Design review of a minibinder against the molybdopterin synthase sulfur carrier subunit

The target was the bacterial molybdopterin synthase sulfur carrier subunit, which delivers sulfur during molybdenum cofactor synthesis.

Target sequence: MLTSKVRLEFWMADRLGFDQPGPLILEEAVEEGESLRSLLNRLVARFSNFSEALFDPETQSLSSEVSILINNHINLSQGMDTKLQDGDKIVFLPILAGG

The starting binder was a helical protein of 94 residues: SALEILELIFELLEKFEEEVDDEAGDEIQSLIFGFLDWVARQKRKGKTKEEVRKEFKKRIRKGKEKLRKKGVPEEIIREFVEVLISIVYFYFGQ

Predicted structure:
Amino acid sequence: MLTSKVRLEFWMADRLGFDQPGPLILEEAVEEGESLRSLLNRLVARFSNFSEALFDPETQSLSSEVSILINNHINLSQGMDTKLQDGDKIVFLPILAGG
Amino acid sequence: SALEILELIFELLEKFEEEVDDEAGDEIQSLIFGFLDWVARQKRKGKTKEEVRKEFKKRIRKGKEKLRKKGVPEEIIREFVEVLISIVYFYFGQ
């Protein structure tokens, strides 16, 4: 049942509907091995603004304007299928496709 | 590119994890992410580099002061500043 917790840091709080200068920080209970996709889907169900900010509506994948670090590592290999573990820190950064 | 900036940030954070204590490392991370968030917001608002120049220089100076208070070596602080400047160049050019 309750086994693990992760920390989410959204350094794009304004896009999530929170008018604040710092990051939105959430601590969420997860099951060991739960995917990042599963967690994000649960958050979208709780917060109406999250879907538009985090997902590309056409592809149903992570928005190209958001980048993710898991425990300070670029999350390139597993993407949203990454399995979460107790104590994980997931950071969302507002990297614009501009270069 | 965006990937190049992320790689630069990742390399710096990995280096700091090895060379400073956890509290200082967390401060460096927060300063970088906060600066990135702020710069991205200015670019999205349509600001020019000239319009934000005083403020980003002020933020860099304050970041350096915070790291010095945490006992971060000057070499590491210099690398931190280089990352922040690279973020500005990514969004505003030059």
């Amino acid at each position: 049942m309750l086994t693990s917790k992760v920390r989410l840091e959204f350094w794009m709080a304004d896009r999530l509907g929170f008018d604040q200068p710092g990051p939105l920080i959430l601590e969420e209970a997860v099951e060991e091995g739960e995917s990042l996709r599963s967690l994000l889907n649960r958050l979208v169900a709780r917060f109406s603004n999250f879907s538009e900010a985090l997902f590309d509506p056409e592809t149903q994948s992570l928005s190209s304007e958001v980048s993710i670090l898991i425990n300070n590592h670029i999350n390139l290999s597993q993407g949203m299928d990454t399995k979460l573990q107790d104590g994980d820190k997931i950071v969302f950064l507002p990297i614009l496709a501009g270069g | 590119s965006a990937l190049e900036i992320l790689e630069l940030i990742f390399e710096l954070l990995e280096k700091f994890e090895e060379e400073v204590d956890d509290e200082a490392g967390d401060e460096i991370q927060s300063l970088i992410f906060g600066f990135l968030d702020w710069v991205a917001r200015q670019k999205r608002k349509g600001k020019t580099k000239e319009e934000v120049r005083k403020e980003f220089k002020k933020r860099i100076r304050k970041g350096k002061e915070k790291l010095r208070k945490k006992g971060v070596p000057e070499e590491i602080i210099r690398e931190f500043v280089e990352v922040l400047i690279s973020i500005v160049y990514f969004y505003f050019g030059q």

The target's site combined hydrophobic strand residues L69, V91 and L93 with loop residues W11, P94 and I95. It also included the N72 to I74 loop and a charged helical pair, D14 and R15. All structures and outcomes here were computed, with no binding measurements behind them.

Trial 1. G34E with R41F rendered the binder less potent in the prediction. On binder helix 2, E34 rested against target W11, which glycine had only grazed. F41 still touched target D14 but could not form arginine's salt bridge. Losing that charge pair was a plausible cost, though neither substitution was isolated. Both were dropped.

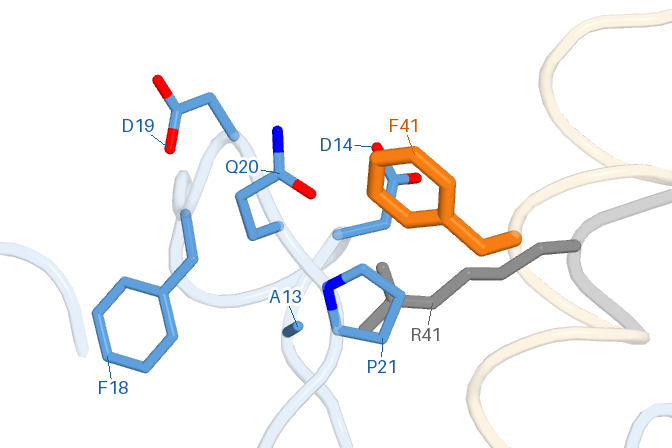
R41F near target D14 and Q20, with the old side chain gray, the new one orange and target residues blue. Each close-up shows one of several predicted models, with close polar atoms joined by dashes; the description keeps to bonds found in a majority of the models.

Trial 2. The L36R, D37Q variant was predicted to engage the target far less strongly than the parent sequence, the best design so far, and was discarded. On helix 2, L36 had lain against target L93, and D37 against target W11. The variant could not be placed reliably, perhaps because arginine brought charge to a hydrophobic surface.

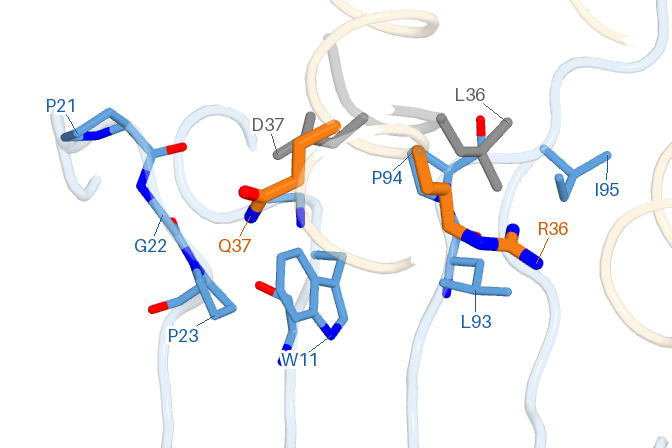
L36R and D37Q overlaid on the parent pose, near target W11 and L93.

Trial 3. The F33K, L36V variant bound far worse in the model and was set aside. Binder F33, on helix 2, had nestled among target W11, L69, V91 and L93. No dependable complex emerged. Lysine seemed a poor fit for that nonpolar patch, but its effect could not be separated from valine's.

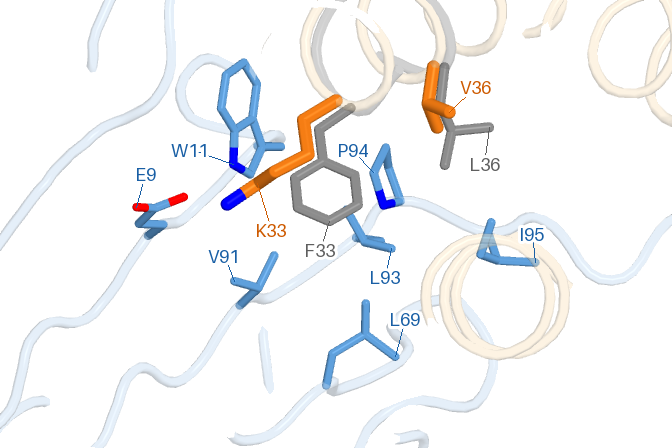
F33K and L36V overlaid on the parent pose, near target W11, L69, V91 and L93.

Trial 4. For S30F with F33I, the computed verdict was a greatly impaired binder, and neither was kept. Both original side chains had touched target W11, and the variant's placement was uncertain. Isoleucine may have covered the patch less well than a flat ring, or the bulk of F30 may have interfered.

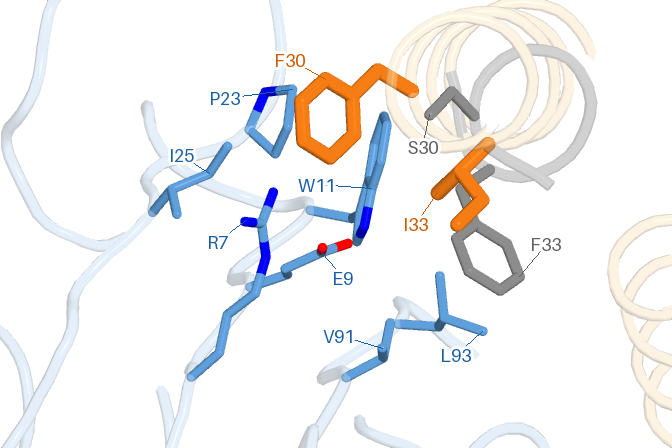
S30F and F33I with target W11, V91 and L93.

Trial 5. The binder with D37L was predicted to underperform the parent sequence by a wide margin. Binder D37 had sat against target W11 and close to the like charge of target D14, so a neutral, hydrophobic replacement looked chemically reasonable. Yet no trustworthy binding geometry resulted. The contacts did not explain this, and aspartate stayed.

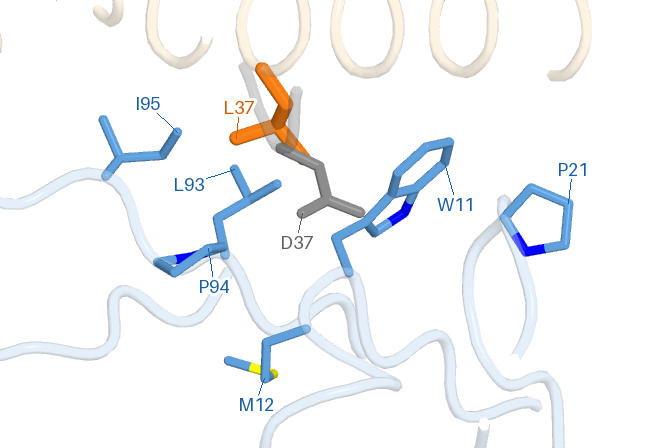
D37L with target W11, M12 and P94.

Trial 6. F10L with F33H made the modelled binder far less potent, and both were rejected. F10, on helix 1, had covered target N72, H73 and I74, while F33 had occupied the hydrophobic patch. New contacts could not be assigned with confidence. Histidine's polarity may have suited the patch poorly, although either substitution could have contributed.

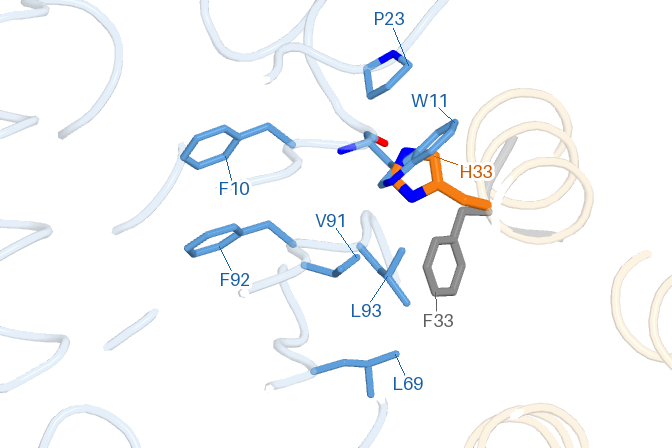
F33H overlaid on the parent pose, near target W11, L69, V91 and L93.

Trial 7. The E14Q, A40S variant was predicted to engage the target more strongly than the parent sequence did. On helix 2, A40 had only brushed target P94 and L96, whereas serine settled against P94 and hydrogen-bonded to its backbone. Binder F90 also gained contact with target I95. Position 14, on helix 1, made no persistent contact before or after, so serine was the likelier, though unproven, contributor. Both substitutions were carried forward.

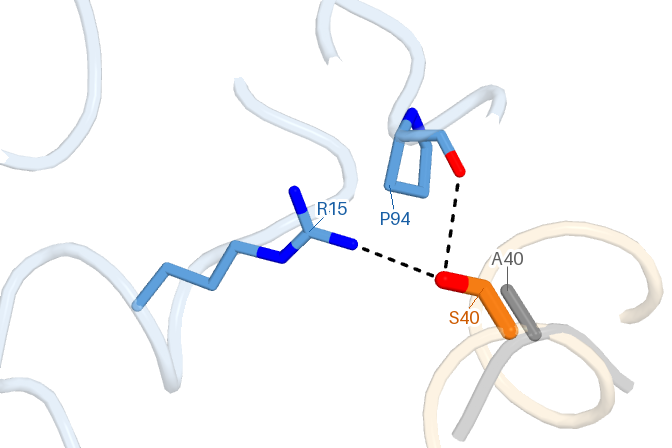
A40S with target R15 and P94.

Trial 8. The F33H, S40D variant bound far worse by computation and was dropped. It altered both the ring in the hydrophobic patch and the serine bonded to target P94, leaving no credible bound arrangement. Charged aspartate cannot donate a hydrogen bond as serine does, but F33H had already featured in a large loss, so the cause remained ambiguous.

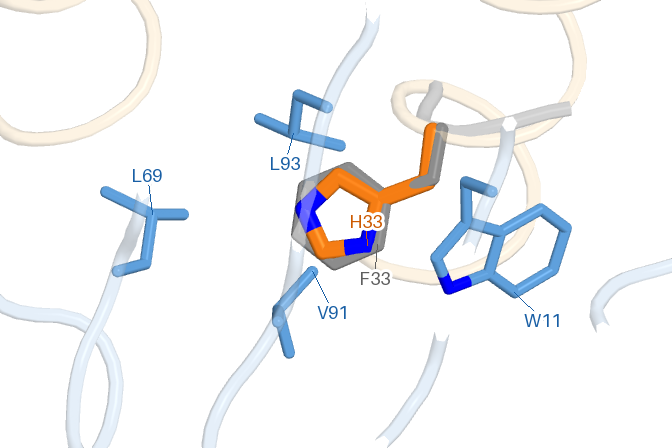
F33H with target W11, L69, V91 and L93.

Trial 9. For D37K, the predicted verdict was a severely impaired binder, so D37 remained. Lysine might have paired with target D14, but the variant found no reliable position on the target. With leucine also disfavored, the space beside target W11 may have required aspartate's short, polar side chain.

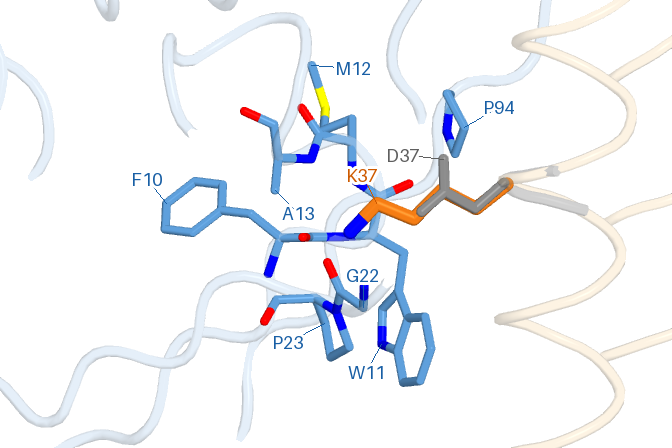
D37K overlaid on the parent pose, near target W11, M12 and A13.

Trial 10. The binder with L36K and D37E fell far short of the parent sequence in the prediction and was not retained. L36 had contacted target L93, P94 and I95, and D37 target W11. The new complex was too uncertain to interpret. Charge against the nonpolar stretch, or a longer acid at binder position 37, could have been responsible.

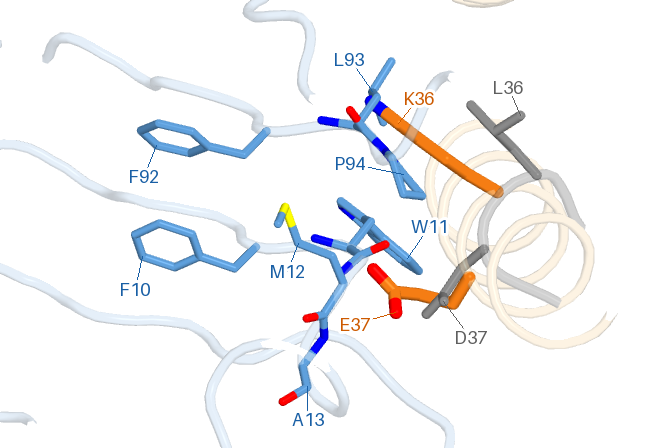
L36K and D37E overlaid on the parent pose, near target W11, L93 and P94.

Trial 11. F10S rendered the binder more potent in the model and was adopted. The ring had spanned target N72, H73 and I74; serine kept the I74 contact and hydrogen-bonded to the N72 backbone. Binder L13 and Q14 now reached target N72 and H73 respectively, although binder Q29 lost its hydrogen bond to N72. A small polar residue probably let helix 1 fit this loop more closely.

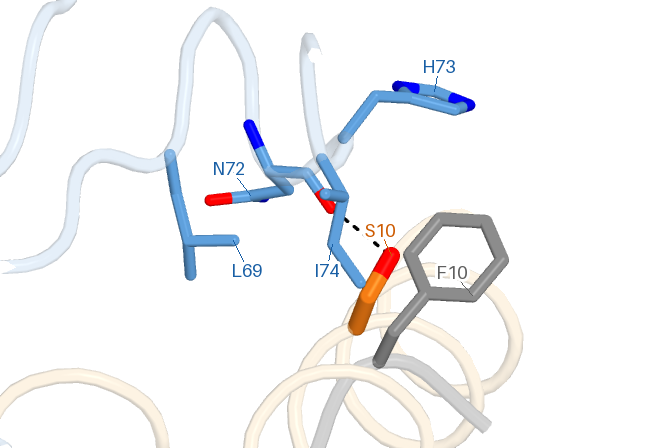
F10S with target L69, N72, H73 and I74.

Trial 12. The S30N, L36V variant was computed to engage the target more strongly than the parent sequence, which it replaced. N30 lay against target W11, which S30 by then scarcely reached. V36 gave up leucine's contact with target L93 but kept P94 and I95. Neither earned sole credit, but valine's acceptance here pointed toward F33K as the problem in trial 3.

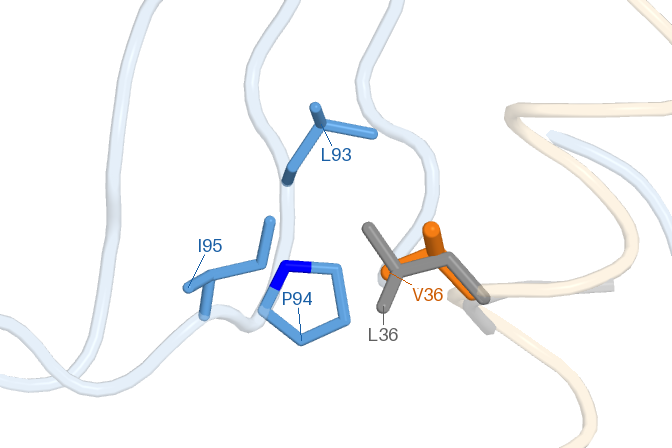
L36V with target L93, P94 and I95.

Trial 13. The Y91F variant was predicted to bind about as well as the parent sequence. Removing the hydroxyl on helix 4 eliminated a hydrogen bond to the target P94 backbone, leaving glancing contact with P94 and I95. Binder R41 also lost its bond to the target Q20 backbone. Neither bond appeared essential, but tyrosine was retained.

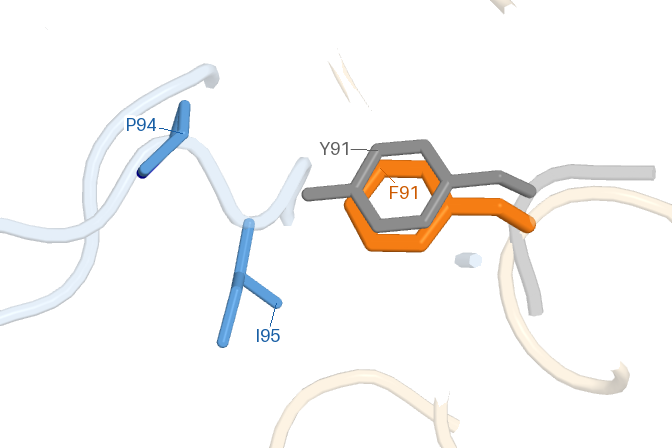
Y91F with target P94 and I95.

Trial 14. For F33K with K70R, the modelled verdict was a greatly impaired binder, and both were discarded. K33 touched target W11 and P23 and formed a salt bridge with target E9, near the like charge of R7. It no longer reached target L69, V91 or L93, the probable cost. Position 70, on binder helix 3, had no stable target contact either way.

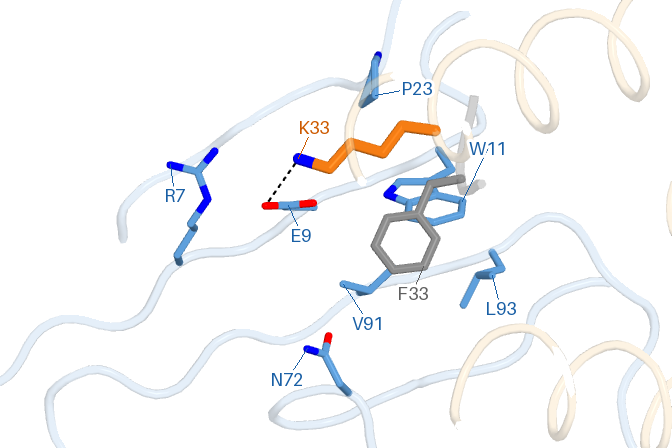
F33K with target R7, E9, W11 and P23.

Trial 15. The binder with F33K and R53A was expected to underperform the parent sequence heavily and was rejected. Position 53, on helix 3, made no lasting contact before or after. K33 again traded most of the hydrophobic patch for target E9 and P23. Binder L6 and I9 picked up target L93, apparently without compensating.

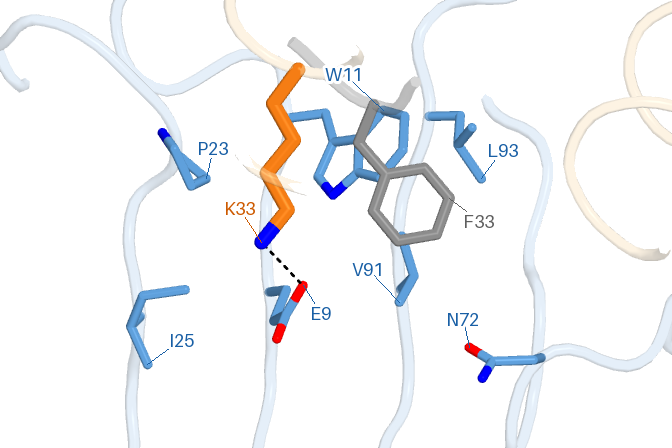
F33K with target E9, W11, P23 and L93.

Trial 16. F33K alone left the binder far less potent in the prediction and was not kept. Lysine again paired with target E9 and touched W11 and P23, while losing L69, V91 and L93. This substitution was therefore sufficient for a large loss, suggesting that a salt bridge could not replace the ring's hydrophobic burial.

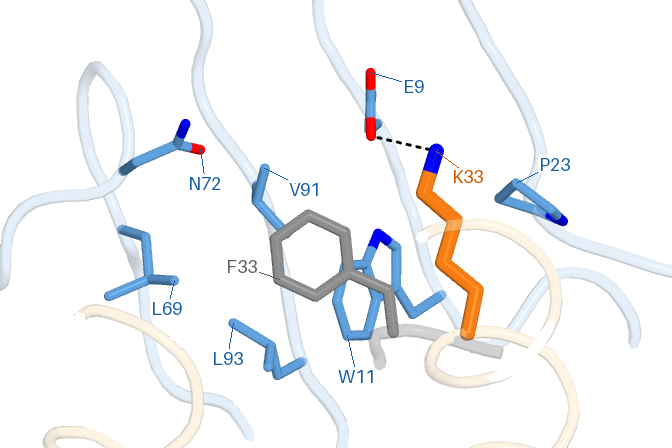
F33K with target E9, W11, L69, V91 and L93.

Trial 17. The E11A variant was modelled to engage the target about as strongly as the parent sequence did. Neither side chain at this helix 1 position contacted the target consistently, which fit the neutral result. Glutamate stayed.

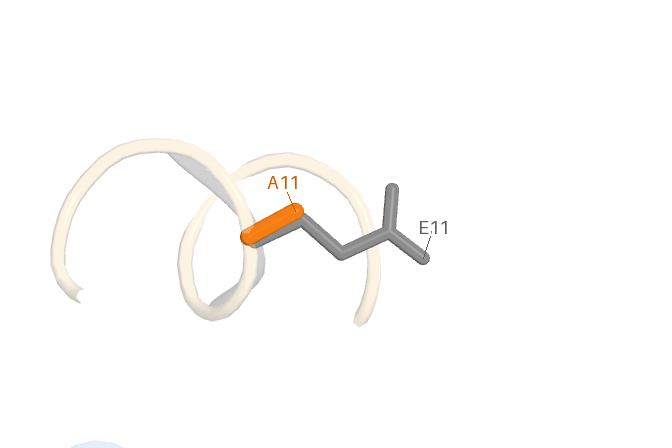
E11A, with no target residue close enough to be drawn.

Trial 18. The F33K, R41K variant was predicted to bind far worse and was dropped. Of the target's hydrophobic patch, K33 retained only W11. K41 lost arginine's salt bridge to target D14 and its bond to the target Q20 backbone. Conserving charge thus did not conserve contacts here, although F33K alone could have accounted for the outcome.

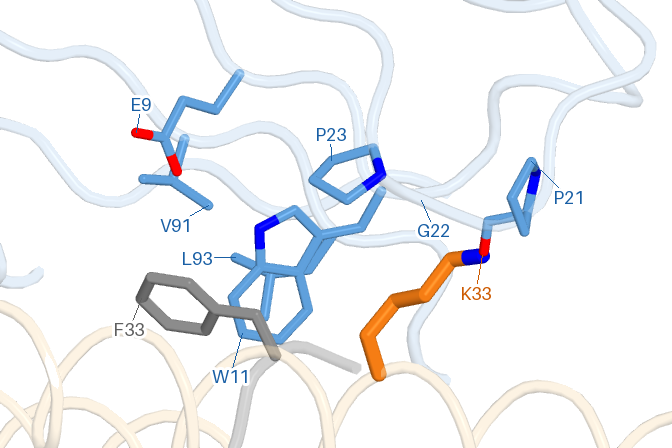
F33K with target W11, V91 and L93.

The best design came from trial 12 and carried F10S, E14Q, S30N, L36V and A40S. It was predicted to bind far better than the start, with a confidently modelled interface.

Final sequence: SALEILELISELLQKFEEEVDDEAGDEIQNLIFGFVDWVSRQKRKGKTKEEVRKEFKKRIRKGKEKLRKKGVPEEIIREFVEVLISIVYFYFGQ

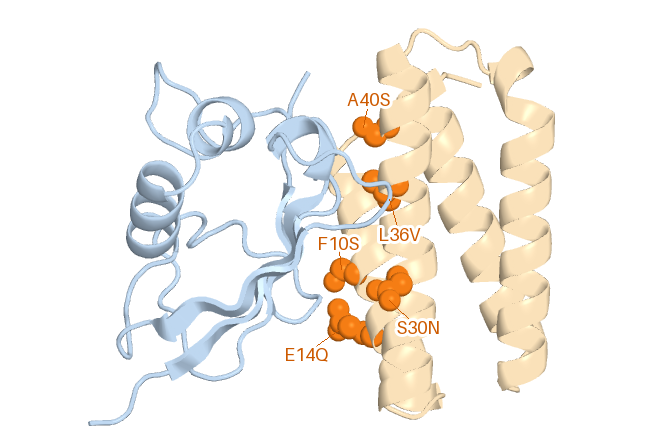
The final complex, with the target pale blue, the binder pale orange and side chains that differ from the start as orange spheres.

Above all, the predictions favored phenylalanine at binder position 33, against target W11, L69, V91 and L93. Every variant replacing it fared far worse, though only lysine was tested alone. They also favored aspartate at binder position 37 despite the nearby target D14, and a nonpolar residue such as valine at position 36, facing target P94 and I95. Binder R41 and R44 supplied salt bridges to target D14.

Around that core, the predictions favored small polar side chains: serine at binder position 10 for the target N72 backbone and, on evidence from paired substitutions, asparagine at 30 beside target W11 and serine at 40 beside target P94. Binder position 11 and the Y91 hydroxyl mattered little. The substitutions to avoid were those that removed F33 or D37 and, less certainly, those that put charge at binder positions 36 or 40 or gave up R41.